Nanobody mutations against Ir-CPI

Target, the Kunitz-type anticoagulant protein Ir-CPI from Ixodes ricinus: ANHKGRGRPAKCKLPPDDGPCRARIPSYYFDRKTKTCKEFMYGGCEGNENNFENITTCQEECRAKKV

Starting nanobody (VHH): QVQLVESGGGLVQPGGSLRLSCAASGFIFPGTILIRMGWFRQAPGQGLEAVAAIRLYDDSTYYADSVKGRFTISRDNSKNTLYLQMNSLRAEDTAVYYCAALGYDYDSGGVLYYYWGQGTLVTVSS

The two are predicted to dock like this:
């Protein structure tokens, strides 16, 4: 069968994590319950790979509903 | 509500050791999980500084450069208790130490939610 893509990368299953730093950097994460990308305020250090600079990258990499 | 209660602070001489504990208790709203716990500190006249943290979903740790090699964060899986072992203490470590936990409420649209303790004073002085 012809498949448009593979399953979601493992990073897309991580919870959002703003890290211990105190900056307020608008970032995006994939929400696995709604299967959409949502904004959160990233602290600027640490966190995890479910963290994207812009929403289109998040949607493309995690295969969000609106792709 | 989740309550975080710190203990183990006090007066200690330079070069000494202390072990801080943070007991988590109370009710977590359905659909909320804790994803990271850690220690922050605030010295008089200074801002809040992250000291150490542990991500609960993979147990990876973070340490501020100022405490690497001297402090160790750990948790007791059976007791919802977070620890900070502080060795080789210096005057610069004098601060109020706060336990903090980051929760994620996936039922309320993915809201990150913070819980804070009231703090425990650590004084490092001759």
């Amino acid at each position: 069968a012809n498949h448009k893509g593979r399953g979601r990368p493992a990073k897309c299953k991580l919870p959002p994590d703003d890290g211990p730093c105190r900056a307020r950097i608008p970032s995006y994460y994939f929400d696995r319950k709604t299967k959409t990308c949502k904004e959160f305020m990233y602290g600027g250090c640490e966190g995890n790979e479910n963290n994207f600079e812009n929403i289109t990258t998040c949607q493309e990499e995690c295969r969000a509903k609106k792709v | 509500q989740v309550q975080l209660v710190e203990s183990g602070g006090g007066l200690v001489q330079p070069g000494g050791s202390l072990r801080l504990s943070c007991a988590a208790s109370g009710f977590i709203f359905p659909g909320t999980i804790l994803i990271r716990m850690g220690w922050f500190r605030q010295a008089p006249g200074q801002g809040l500084e992250a000291v150490a943290a542990i991500r609960l979903y993979d147990d990876s740790t973070y340490y501020a450069d100022s405490v690497k090699g001297r402090f160790t964060i750990s948790r007791d899986n059976s007791k919802n208790t977070l620890y900070l072992q502080m060795n080789s203490l210096r005057a610069e470590d004098t601060a109020v130490y706060y336990c903090a936990a980051l929760g994620y409420d996936y039922d309320s649209g993915g809201v990150l939610y913070y819980y804070w303790g009231q703090g425990t004073l650590v004084t490092v002085s001759s």

The site centres on the target loop from Leu14 to Pro20, where prolines flank the acidic pair Asp17 and Asp18. Nearby lie target Tyr29, Asp31, Lys38 and Phe40 on strands, and Lys33 and Glu46 to Asn48 in loops. At the start, binder Arg36 forms salt bridges with the acidic pair, while binder Ile35, Tyr57, Tyr62 and Leu112 rest against the prolines. Numbering is sequential along each chain, not by an antibody scheme. All structures and outcomes here are computed predictions of binding, not measurements. Each trial mutates the incumbent, the best design so far.

Trial 1, Y57D in CDR2, scores level with the starting design. Tyr57 lies against target Leu14, Pro15 and Asn48 and hydrogen-bonds to Asp17 and Asn48, whereas the short, acidic Asp57 holds no lasting contact. Elsewhere, binder Asp107 loses its salt bridge to target Lys33, and binder Ile33, Arg36 and Tyr62 gain packing, which may offset the losses. Tyr57 stays.

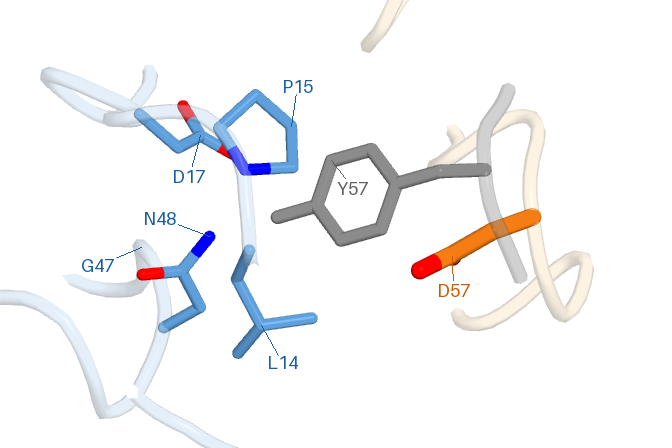
Y57D, with the old side chain in gray, the new in orange, and target Leu14, Pro15, Asp17 and Asn48 in blue. Throughout, dashed lines are the polar contacts of just the one model drawn; the text follows the consensus of the predictions, so the two can differ.

Trial 2, S108G in CDR3, scores slightly above the incumbent. Neither residue engages the target steadily, so contacts do not explain the gain, although glycine may let the loop turn more easily. Gly108 is carried forward.

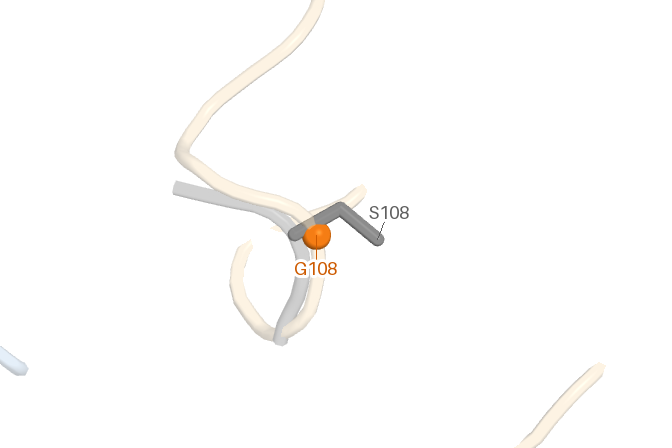
S108G, with no target residue near enough to draw.

Trial 3 combines G31S/T61I/L102Y/Y106D and scores a little above the incumbent. In CDR3, Leu102 only grazes target Asp17 and Asp18, while Tyr102 packs against both, plausibly because a longer ring with a polar tip suits this charged surface. Where Tyr106 only brushes target Lys33, Asp106 makes a salt bridge and a backbone hydrogen bond with it. Binder positions 31 and 61 have no steady contact before or after, and binder Tyr104 loses its packing on target Pro16 and Tyr29. No single mutation can take the credit, and all four are kept.

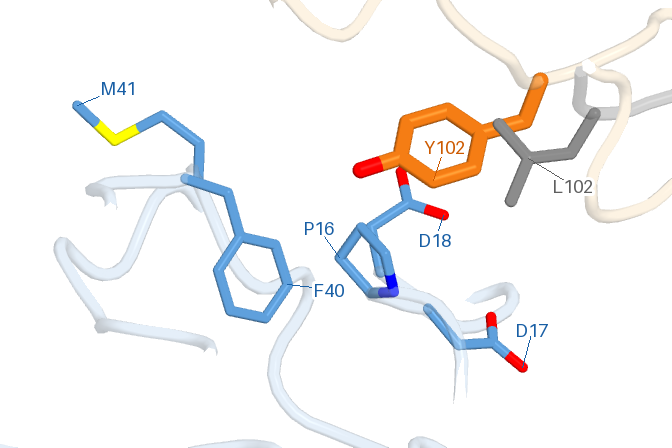
L102Y beside target Pro16, Asp17, Asp18, Phe40 and Met41.

Trial 4, L34E/Y102L/D106Y/L112A, scores far below the incumbent. The nanobody has no reliable placement, so its new contacts cannot be read. The mutations remove Tyr102 from the acidic pair and Asp106 from target Lys33, shorten the CDR3 leucine that covers target Pro16 and Phe40, and add a negative charge to CDR1. Any of these could contribute.

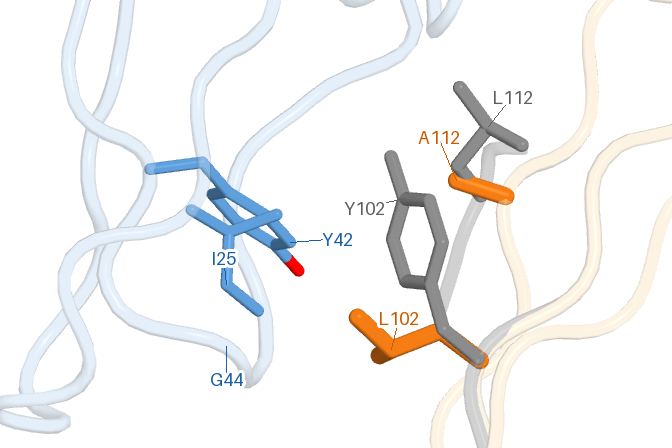
Y102L and L112A, the old binder overlaid on the new pose, with target Ile25, Tyr42 and Gly44.

Trial 5 is the single CDR1 mutation R36N, and it too scores far below the incumbent. Arg36 pairs with target Asp17 and Asp18, lies against Gly19 and hydrogen-bonds to its backbone. With Asn36, no dependable binding mode emerges. Asparagine is neutral and much shorter, so it probably lacks both the charge and the reach to anchor the nanobody on this loop.

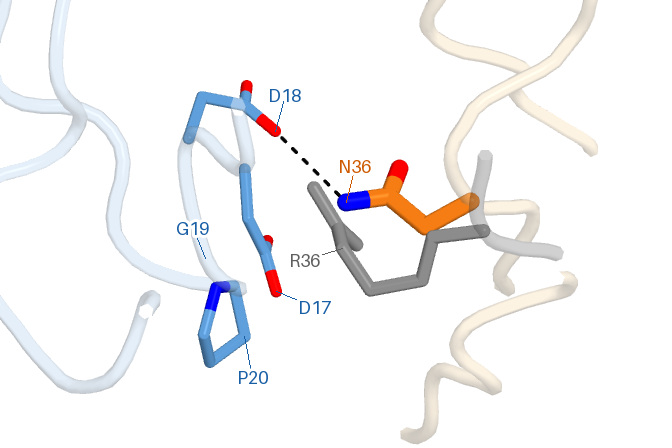
R36N beside target Asp17, Asp18, Gly19 and Pro20.

Trial 6, L34S/Y57D/Y102L/Y114F, scores far below the incumbent, and its pose is uncertain. Besides making CDR1 position 34 polar, it replaces tyrosines that surround the acidic pair. Phe114 in CDR3 keeps the ring but lacks the hydroxyl that can hydrogen-bond to target Asp18. Y57D alone is tolerated in the starting design, which suggests the cost comes from the other mutations or from their combination.

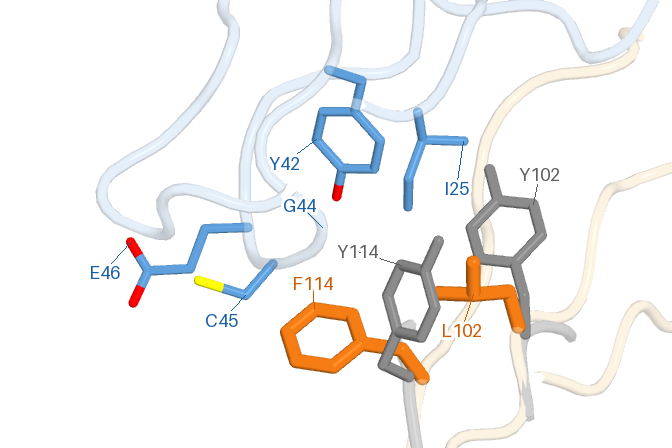
Y114F and Y102L, the old binder overlaid on the new pose, with target Ile25, Tyr42 and Gly44 to Glu46.

In trial 7, P30S/I61T/Y102L/L112V likewise scores far below the incumbent. No trustworthy pose is available to inspect. Binder Pro30 and Ile61 have no steady contacts to lose, so the smaller side chains at 102 and 112 are the likelier cause, though losing a proline could also loosen CDR1.

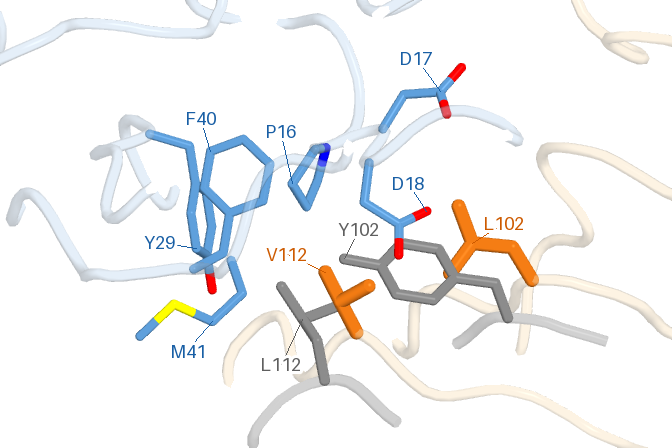
Y102L and L112V beside target Pro16, Asp17, Asp18, Tyr29 and Phe40.

Trial 8, I35H/R36V/Y62H/L112Y, scores far below the incumbent. Every mutation alters a contact residue: Ile35 lies along target Pro15 to Asp17, Arg36 holds the acidic pair, Tyr62 meets target Pro20 and Glu46, and Leu112 covers target Pro16 and Phe40. The variant cannot be placed with confidence. Given trial 5, losing the arginine may be enough, so little can be said about the other three.

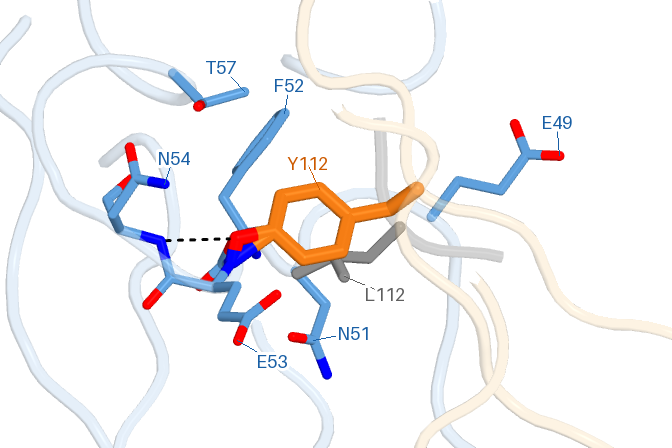
L112Y, the old binder overlaid on the new pose, with target Glu49, Asn51 to Asn54 and Thr57.

Trial 9, S31D/Y102L/G103V/D107S, scores about even with the incumbent and is not kept. Leu102 only skims the acidic pair, but binder Asp31 in CDR1 gains a salt bridge to target Lys33, and binder Arg55 gains hydrogen bonds to the backbone of target Glu46 and Gly47. Val103 and Ser107, like their predecessors, make little or no contact. The new polar bonds may compensate for the missing ring, and Tyr102 is evidently dispensable in this combination.

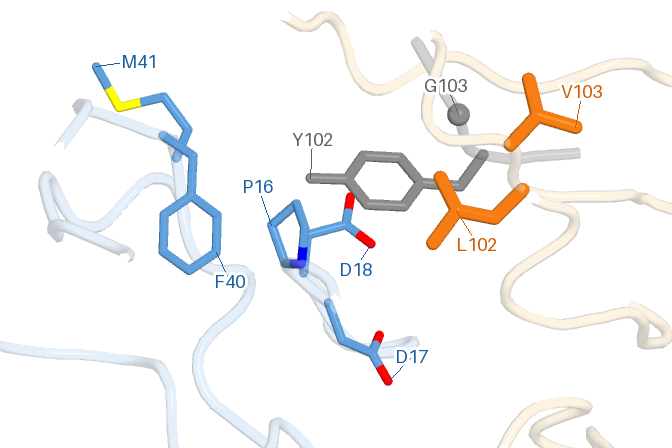
Y102L and G103V beside target Pro16, Asp17, Asp18, Phe40 and Met41.

Trial 10 reverses a CDR3 charge with D106R and scores on a par with the incumbent. The salt bridge to target Lys33 gives way to an arginine lying against that lysine, like charge beside like. However, binder Asp107 takes up the bridge, and the Gly109 backbone bonds to target Lys38. This edge of the site seems able to swap partners. Asp106 stays.

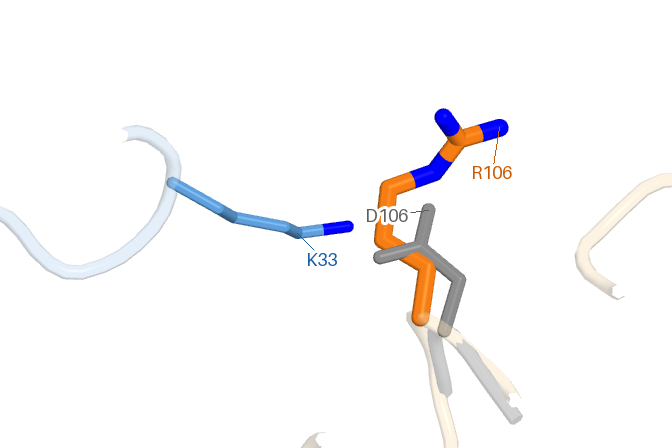
D106R beside target Lys33.

Trial 11, I61T/Y102L/D106Y/G108S, restores four starting residues and scores below the incumbent. Leu102 packs against target Asp17 but not Asp18, and Tyr106 trades target Lys33 for a hydrogen bond and packing with Arg32. Thr61 only brushes target Glu46, and Ser108 has no steady contact. Binder Arg55 and Tyr57 also lose their polar bonds to Asp17, so poorer coverage of the acidic pair is a plausible cause.

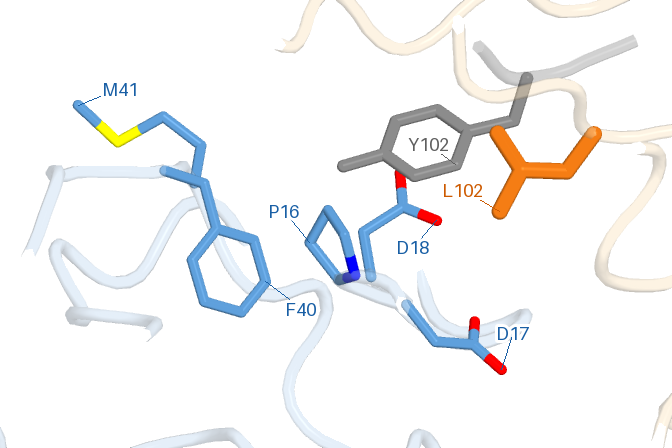
Y102L beside target Pro16, Asp17, Asp18, Phe40 and Met41.

Trial 12, T32S/I33T/L34I/G103V, scores above the incumbent. None of these positions, three in CDR1 and one in CDR3, touches the target steadily before or after. The gains appear elsewhere in CDR3: Tyr104 hydrogen-bonds to target Asp31, Asp106 packs against target Lys33, and the Gly109 backbone bonds to target Lys38. The mutations may act by reshaping the loops, and they are carried forward together, their shares unresolved.

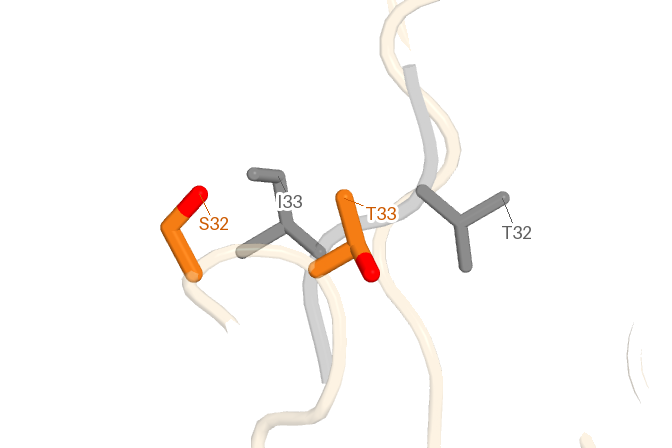
T32S and I33T, the old binder overlaid on the new pose, with no target residue near enough to draw.

With D107S in CDR3, trial 13 scores about the same as the new incumbent. Neither side chain has a stable target contact here, which fits the result. Binder Leu112 slips off target Phe40 at no evident cost. Asp107 stays.

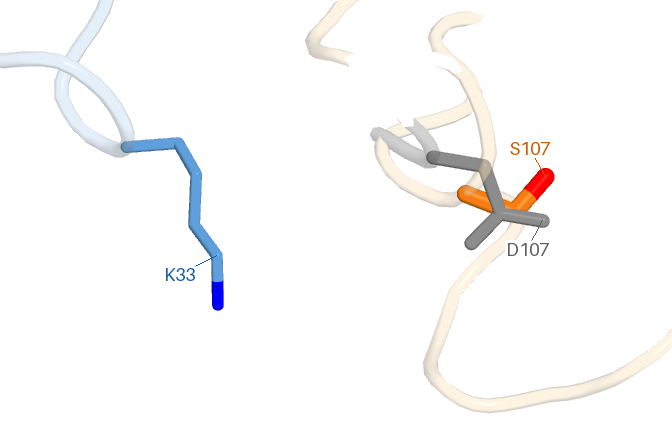
D107S beside target Lys33.

Trial 14, T33I/D59G/Y102L/D107S, scores far below the incumbent. Ile33 gains packing on target Pro15 and Ser107 a backbone hydrogen bond to target Lys33, while CDR2 position 59 remains out of contact. Against this, Leu102 keeps target Asp18 but loses Asp17, binder Ile35 leaves target Pro16, and binder Leu112 leaves target Tyr29. These central losses may outweigh the gains. D107S alone is neutral, but the other mutations cannot be separated.

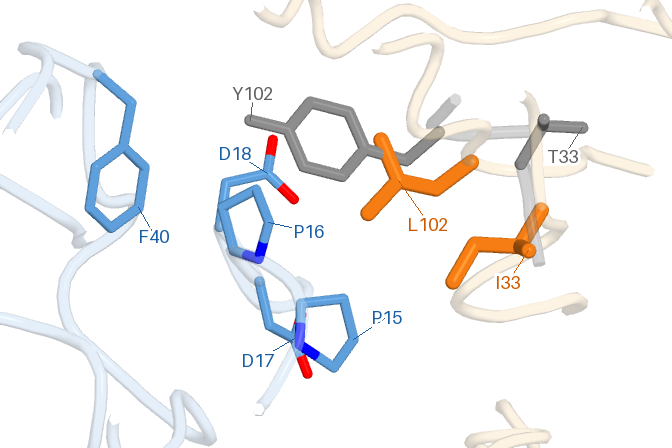
Y102L and T33I beside target Pro15 to Asp18 and Phe40.

The best design is that of trial 12, carrying G31S/T32S/I33T/L34I/T61I/L102Y/G103V/Y106D/S108G. It scores far above the start, and its predicted interface is moderately confident.

Final sequence: QVQLVESGGGLVQPGGSLRLSCAASGFIFPSSTIIRMGWFRQAPGQGLEAVAAIRLYDDSIYYADSVKGRFTISRDNSKNTLYLQMNSLRAEDTAVYYCAAYVYDDDGGGVLYYYWGQGTLVTVSS

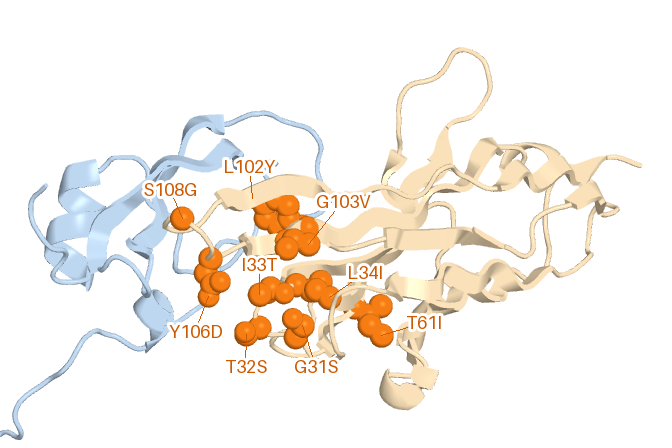
The final complex, with the target in pale blue, the binder in pale orange and side chains that differ from the start as orange spheres.

The predictions favor a binder built around target Asp17 and Asp18. The clearest preference is for a long, positive side chain at binder position 36, accompanied in the final model by Arg55 and by tyrosines at 102 and 114. Tyrosine appears preferable to leucine at 102, although that change is never isolated and one combination tolerates leucine. Nonpolar surface seems to suit the flanks, with binder Ile35 on target Pro15 and Pro16, binder Ala50 and Tyr62 on target Pro20, and binder Leu112 on target Pro16, Tyr29 and Phe40.

The predictions also slightly favor glycine at 108, and they reward changes to loop residues that make no contact themselves. An acidic partner suits target Lys33, but binder positions 106 and 107 each accept a substitution, as does 57 despite its contacts. They argue most clearly against removing Arg36 and, more tentatively, against shrinking Tyr102 and Leu112 together or replacing several tyrosines around the acidic pair at once.